A lysine on the target, a bacterial four-helix bundle protein, sat cradled by the CDR3 loop of the starting nanobody, held by a salt bridge and backbone hydrogen bonds. Nearby, CDR2 lay against a helical surface of acidic and hydrophobic side chains.

Target sequence: MMSASEQGVSEVALRSHRDLKVWQIALDMTETLYRTTADWPKSEQYGLVSQVRRAAVSVPANIAEGAGRRTSGEFAHFIGIARGSLAELETLLIIARRLGYIEEPSFRAIMDDLFELGRMTTGLLKSLSERR

Starting binder: EVQLVESGGGLVQPGGSLRLSCAASGFTISSYWMSWVRQAPGKGLEWIGTISRGGLTLYNPSLKSLVTISRDNSKNTLYLQMNSLRAEDTATYYCAADNGLDKGFRILDFLYWGQGTTVTVSS

Computed backbone of the complex, before any changes:
Amino acid sequence: MMSASEQGVSEVALRSHRDLKVWQIALDMTETLYRTTADWPKSEQYGLVSQVRRAAVSVPANIAEGAGRRTSGEFAHFIGIARGSLAELETLLIIARRLGYIEEPSFRAIMDDLFELGRMTTGLLKSLSERR
Amino acid sequence: EVQLVESGGGLVQPGGSLRLSCAASGFTISSYWMSWVRQAPGKGLEWIGTISRGGLTLYNPSLKSLVTISRDNSKNTLYLQMNSLRAEDTATYYCAADNGLDKGFRILDFLYWGQGTTVTVSS
């Protein structure tokens, strides 16, 4: 049984946000939400569609911004902002579900992603606080 | 004892398809993040994709059109379907497991690894 670091893989290029699980999942959720909202009513294009897409992009964007900062405290700050966007997304998606814009299987799949991101960002915040 | 055993590798012609299997024992795969990773000869590890505990998949963008990850929870088995194989897909393919919590935040951070199965794409 061995980890990637025990296989002699170099760590020199692995501090990019692109190597974070939470960023990859957030990016996939963002793509999914763009596709999901594409067939919502045209009356929502500058309403709920716009709000969902802005909040969705905010999640991976803030993770990436925080990962680029020099301190754990700065990183944690941006993870906190990303978590706020997750809460906003949850609210917007529940509204969309109640309005009938999302069918149950798609809604459940997206909410599972959102909840997983919540758990992962909590774990990341805990790890960052232990580094102080 | 935790064990991950990959199978299904072998020689395949360019343009061909192959399905790899990863049989897990000692834990329930639906309780873990399960991933496929490959290593071409003389190269570093390349993440292929991951299936979450809830069944959602994510892929390395450069491979997304070529691969599909699935699992059969009743058989405790992870699968990798590969299509349109090219010579550069020649590699050892590993399955790997991670608990998805506050450990292993990097895409290649895994608690358990299989021994690998070799795929050779050659005419």
């Amino acid at each position: 049984m061995m980890s990637a670091s025990e296989q002699g893989v170099s760590e020199v290029a692995l501090r990019s946000h692109r190597d974070l699980k939470v960023w990859q999942i957030a990016l996939d959720m963002t793509e999914t939400l763009y596709r999901t909202t594409a067939d919502w009513p045209k009356s929502e294009q500058y309403g709920l569609v716009s709000q969902v897409r802005r909040a969705a992009v905010s999640v991976p964007a803030n993770i990436a911004e925080g990962a680029g900062r020099r301190t754990s405290g700065e990183f944690a700050h941006f993870i906190g902002i990303a978590r706020g966007s997750l809460a906003e997304l949850e609210t917007l998606l529940i509204i969309a579900r109640r309005l009938g814009y999302i069918e149950e299987p798609s809604f459940r799949a997206i909410m599972d992603d959102l909840f997983e991101l919540g758990r992962m960002t909590t774990g990341l915040l805990k790890s960052l606080s232990e580094r102080r | 004892e935790v064990q991950l055993v990959e199978s299904g590798g072998g020689l395949v012609q360019p343009g061909g398809s192959l399905r790899l299997s990863c049989a897990a024992s000692g834990f329930t795969i639906s309780s873990y993040w399960m991933s496929w990773v490959r290593q071409a000869p003389g190269k570093g590890l390349e993440w292929i994709g991951t299936i979450s505990r809830g069944g959602l998949t994510l892929y390395n963008p450069s491979l997304k059109s070529l691969v599909t990850i699935s699992r059969d929870n009743s058989k405790n088995t992870l699968y990798l379907q590969m299509n349109s194989l090219r010579a550069e897909d020649t590699a050892t393919y590993y399955c790997a497991a991670d608990n998805g919590l506050d450990k292993g935040f990097r895409i290649l951070d895994f608690l358990y690894w299989g021994q690998g199965t070799t795929v050779t794409v050659s005419s």

All structures and binding outcomes here were computed, not measured. Substitutions were always on the binder, and each variant was compared with its parent sequence, the best design up to that point.

## F105→L/R106→I

In CDR3, F105 shared a backbone hydrogen bond with that target lysine, K21, and rested on G123, L124 and S127. Binder R106 touched target S16, D19 and L20. Once F105→L/R106→I was introduced, predicted binding became neither tighter nor weaker, and the parent stayed. No reliable pose emerged to explain this tolerance.

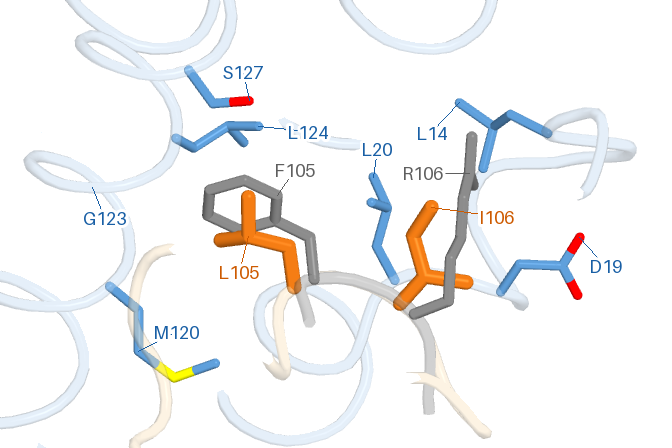
F105→L/R106→I near target D19, L20 and L124, with old side chains gray, new ones orange and target residues blue. Here and below, any dashes link polar atoms that lie close in one sampled model; the text counts only contacts that most of the models share.

## T57→D

T57 in CDR2 only grazed target D28. T57→D left an equally good predicted binder and was not kept. The aspartate remained peripheral, although binder R106 gained a salt bridge to target D19.

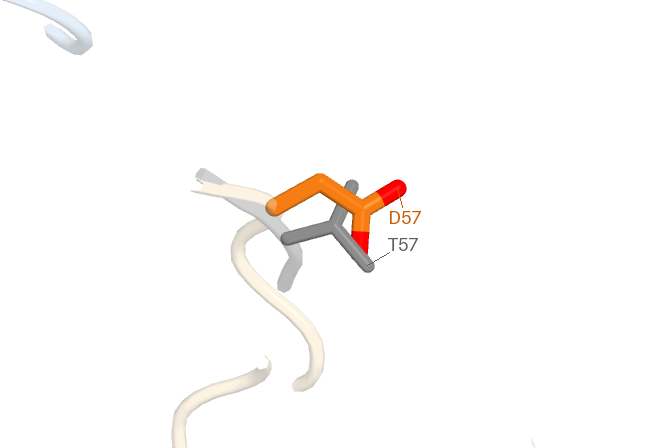
T57→D, with no target residue close enough to draw.

## W33→G/F105→D

W33 in CDR1 covered target I25, E116 and M120, while F105 lay against target L124. The W33→G/F105→D variant was predicted to bind worse. Its pose was uncertain; either removing a side chain or putting charge on a nonpolar patch could have been responsible.

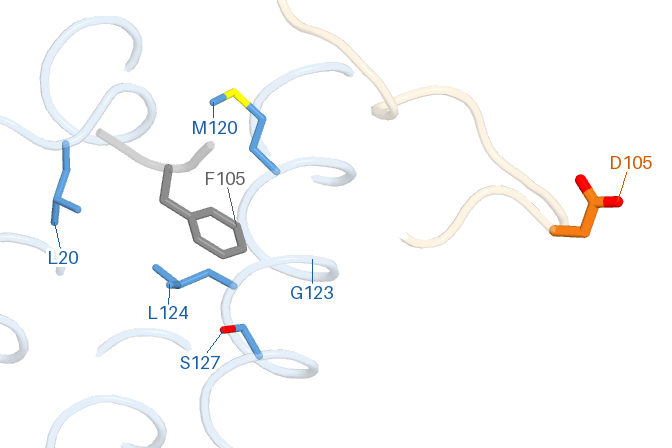
F105→D, overlaid on the parent's pose, near target L20, G123 and L124.

## D98→E

D98 in CDR3 formed the salt bridge to target K21. With D98→E, the prediction came down to poorer binding. There was no dependable pose, but since the charge was preserved, side-chain length probably mattered.

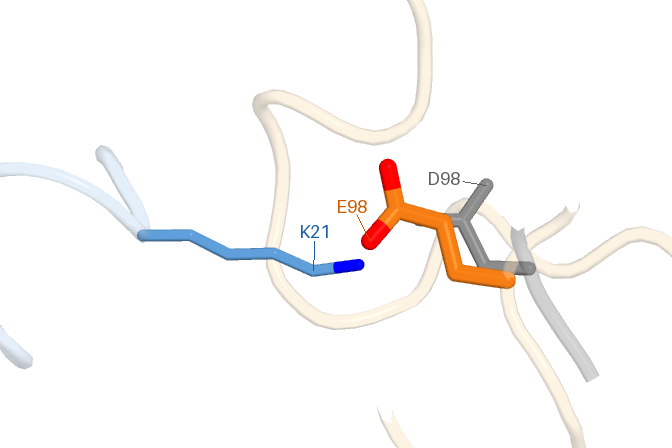
D98→E beside target K21.

## D109→I

D109 in CDR3 made a backbone hydrogen bond to target K21. D109→I sent predicted binding down relative to the parent. The complex could not be placed confidently; a branched hydrophobe may have disturbed the loop's shape.

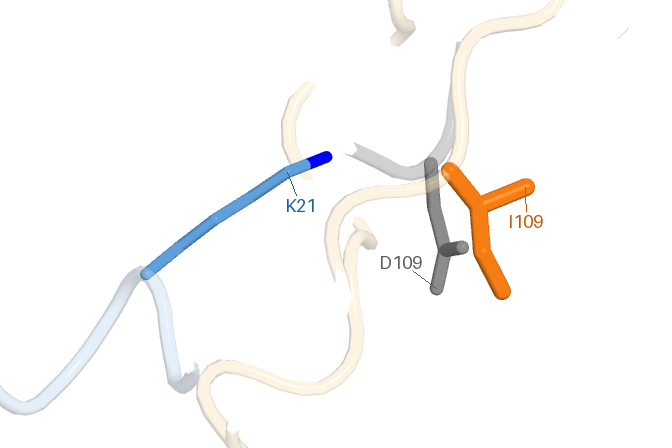
D109→I, overlaid on the parent's pose, beside target K21.

## W33→N/G104→R

W33 leaned on target I25, E116 and M120, and the G104 backbone bonded to target K21. The computed binding outlook for W33→N/G104→R was negative. Without a trustworthy pose, I could not separate lost packing from lost glycine flexibility.

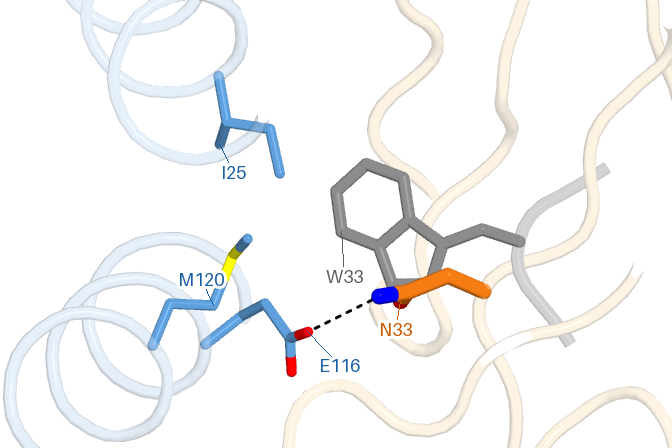
W33→N among target I25, E116 and M120.

## L56→R/L101→D

L56 in CDR2 rested against target D113, and L101 in CDR3 had no steady partner. Once L56→R/L101→D was introduced, predicted binding tightened, and this became the parent sequence.

The pose shifted, and R56 lay along target I25 and D28 while forming a salt bridge with D113. Binder D101 only brushed target G123, and framework K64 lost its bridge to target E31. Arginine plausibly suited the acidic patch, though this pair alone could not assign the credit.

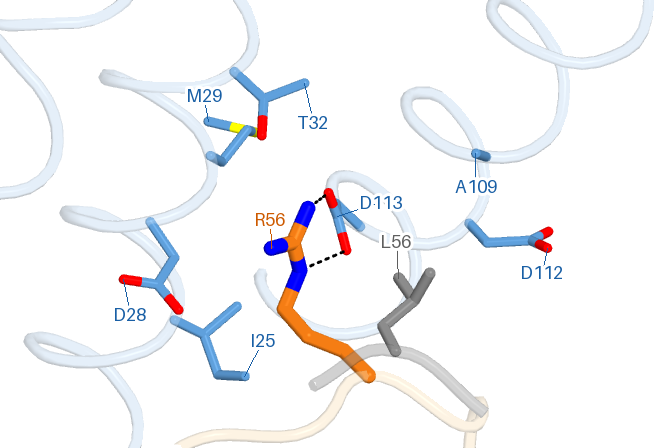
L56→R near target I25, D28 and D113.

## R56→I/R106→L

R56 bridged to target D113, and R106 to target D19 while also touching L20. R56→I/R106→L left a weaker predicted binder. In a shifted pose, both replacements kept some packing but neither could pair with a carboxylate, a likely source of the loss.

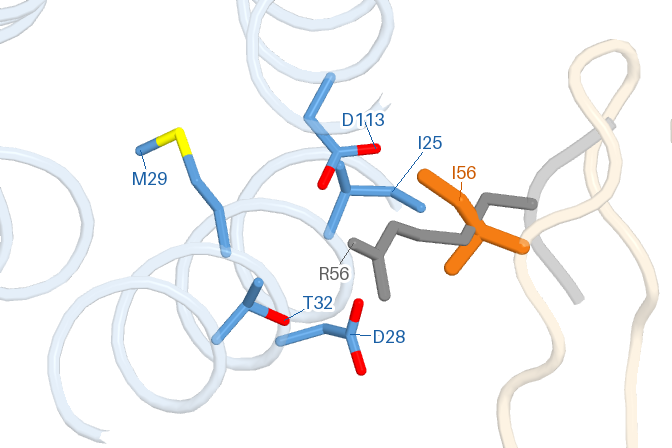
R56→I near target I25, D28 and D113.

## R56→L/D101→T

R56 spanned target I25, D28 and D113, whereas D101 scarcely reached target G123. The R56→L/D101→T variant was modelled to bind worse. L56 retained only packing against target D113, T101 stayed marginal, and binder R53 lost its bridge to target E116. Weaker charge pairing seemed the likeliest cause.

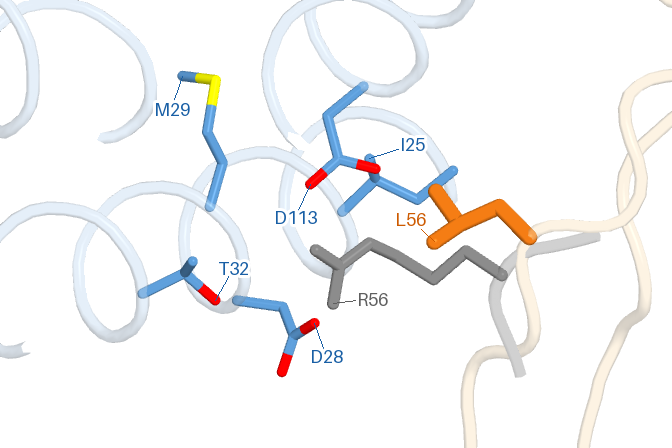
R56→L near target I25, D28 and D113.

## R56→I

Here R56→I alone replaced the arginine paired with target D113. The upshot was weaker predicted binding. Isoleucine still touched target I25, D113 and E116, which suggested that packing could not substitute for arginine's charge and reach.

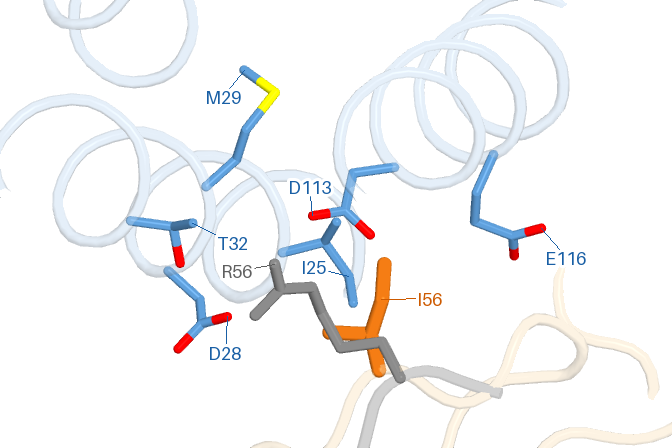
R56→I near target I25, D113 and E116.

## G54→N/R56→Y/G104→E

G54 in CDR2 skimmed target E116, R56 paired with target D113, and G104 bonded to target K21. G54→N/R56→Y/G104→E sent predicted binding far below the parent's. No pose was reliable. Losing the arginine probably contributed, and either glycine replacement may have added strain.

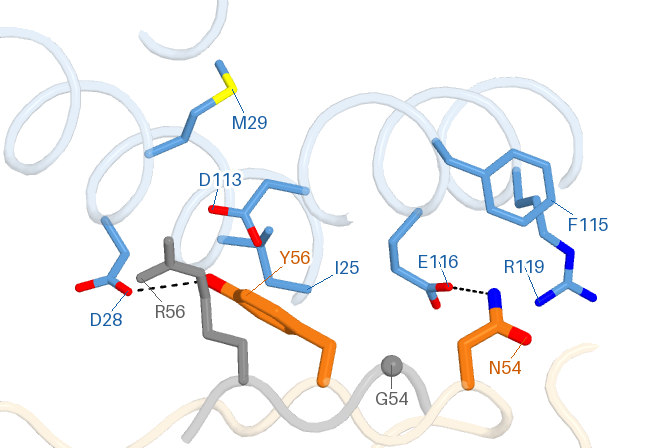
R56→Y and G54→N near target D28, D113 and E116.

## L58→N

L58 in CDR2 nestled against target Q24, I25 and D28. For L58→N, the computed binding outlook was unfavorable. Asparagine kept contact with target I25 and hydrogen-bonded to D28, but binder R56 slipped off target I25. The new bond apparently did not repay the lost hydrophobic packing.

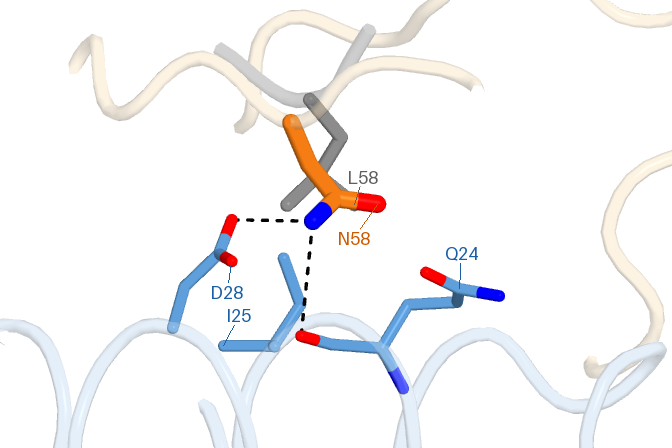
L58→N against target Q24, I25 and D28.

## W33→L

In this parent, W33 contacted target K21, I25 and M120 and hydrogen-bonded to E116. Once W33→L was introduced, the nanobody became a tighter predicted binder, and the substitution was carried forward.

Leucine itself hardly touched the target, but binder S52 and R53 settled against target E116, with R53 adding a backbone hydrogen bond. Removing the bulky indole may have let CDR2 seat more closely.

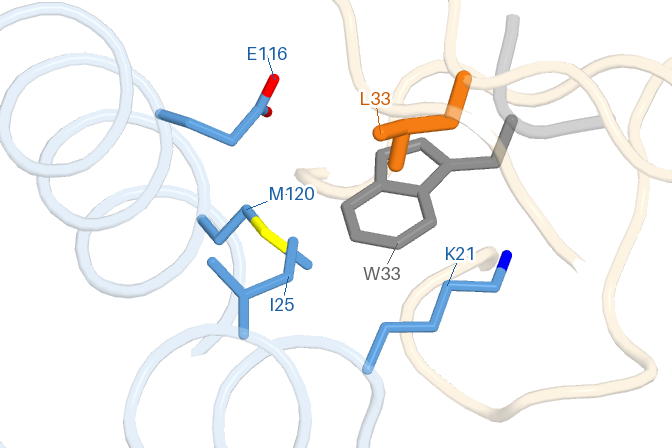
W33→L near target K21, I25, E116 and M120.

## R53→N/G54→S/L58→I

In CDR2, R53 bridged to target E116 but sat near the like-charged R119. G54 grazed target D112 and E116, and L58 covered target Q24, I25 and D28. R53→N/G54→S/L58→I left a stronger predicted binder, which became the parent sequence.

N53 hydrogen-bonded to target R119, and S54 to target D113 and E116, while I58 kept leucine's partners. Binder S52 also gained a hydrogen bond to target E116, and R56 a bridge to target D28. Relieved repulsion and a richer polar network probably helped, though no substitution was tested alone.

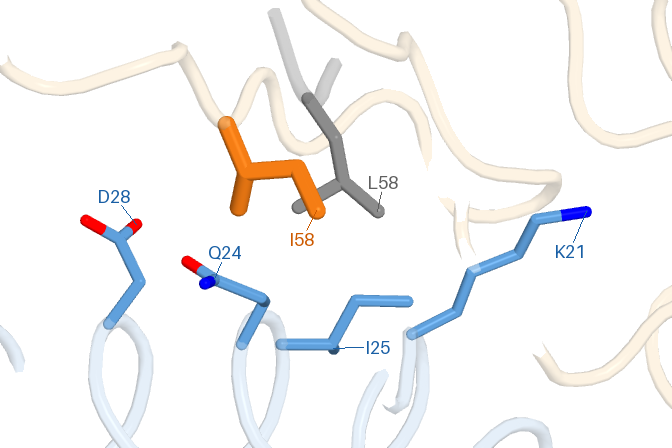
L58→I near target Q24, I25 and D28.

## N53→Y/D101→L/R106→K

N53 bonded to target R119, with which binder D101 now formed a salt bridge. R106 lay across target L14, D19 and L20, bridging to D19. The N53→Y/D101→L/R106→K variant was expected to bind worse. Both polar links to target R119 disappeared, and K106 touched target D19 without bridging. Any of these losses could have mattered.

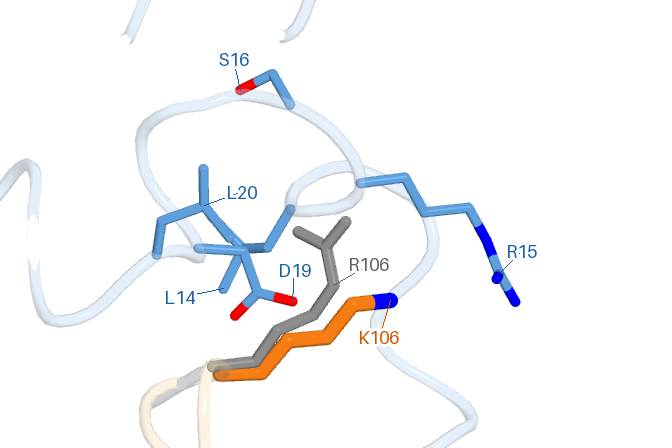
R106→K near target L14, D19 and L20.

## S52→M/D98→E/D101→N

S52 bonded to target E116, while D98 and D101 bridged to target K21 and R119, respectively. For S52→M/D98→E/D101→N, the verdict was far worse predicted binding. E98 kept its bridge, but N101 did not, M52 lay against target I25, and binder N53 lost its hold on target E116 and R119. Methionine may have crowded CDR2, although D98→E had already been unfavorable alone.

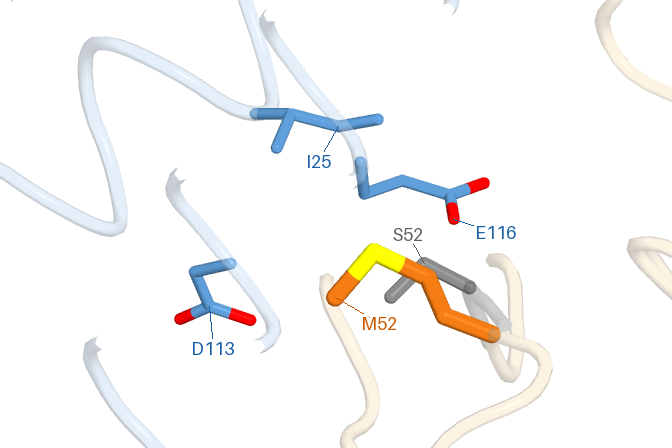
S52→M near target I25, D113 and E116.

## I107→Y

I107 in CDR3 sat against target D19 and K21, bonding backbone to backbone with D19. I107→Y drove predicted binding far down from the parent's. Tyrosine kept both neighbors but lost that bond, and in CDR2, R56 lost its bridge to target D28 and S54 its backbone bond to target E116. The larger ring probably disturbed the seating of both loops.

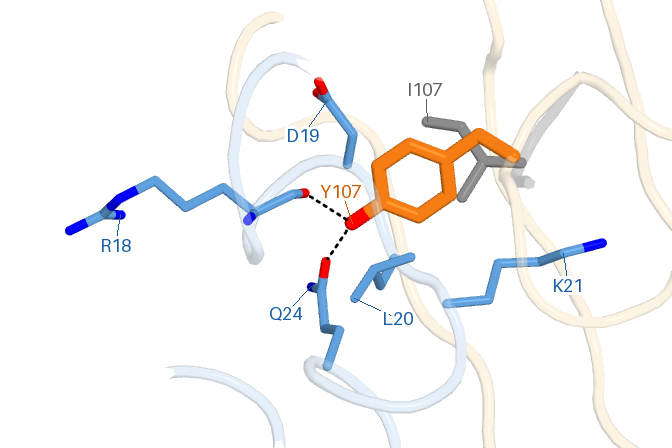
I107→Y near target D19, K21 and Q24.

## What the target wanted

The best design carried W33→L/R53→N/G54→S/L56→R/L58→I/L101→D and was predicted to bind far better than the start, with a confidently modelled interface.

Final binder: EVQLVESGGGLVQPGGSLRLSCAASGFTISSYLMSWVRQAPGKGLEWIGTISNSGRTIYNPSLKSLVTISRDNSKNTLYLQMNSLRAEDTATYYCAADNGDDKGFRILDFLYWGQGTTVTVSS

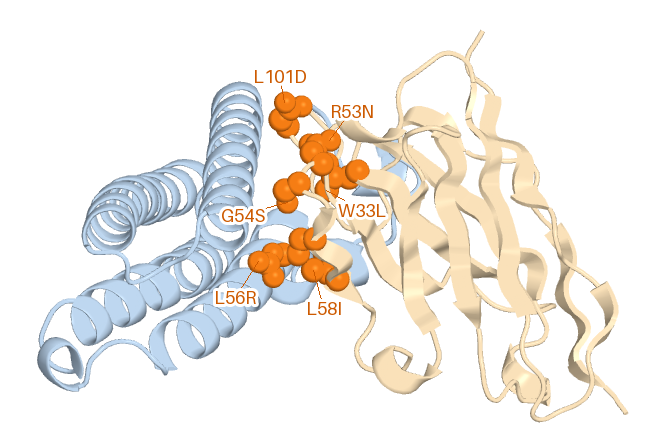
The final complex, with the target pale blue, the binder pale orange and substituted side chains as orange spheres.

The predictions favored two anchors. In CDR3, the backbone at binder positions 104–107 and 109 gripped target D19 and K21. Aspartate was preferred to glutamate at 98 and to isoleucine at 109, and isoleucine to tyrosine at 107. Binder D101 paired with target R119, though its contribution was never isolated, and F105 and R106 tolerated one joint aliphatic replacement.

In CDR2, the predictions favored compact polar residues at 52–54 facing target D113, E116 and R119, arginine at 56 between target D28 and D113, and an aliphatic residue at 58 over target I25. At binder position 33, leucine was preferred to tryptophan. They disfavored an uncharged residue at 56, asparagine at 58, and combinations that replaced G104, put glycine or asparagine at 33, or brought methionine to 52 or tyrosine to 53.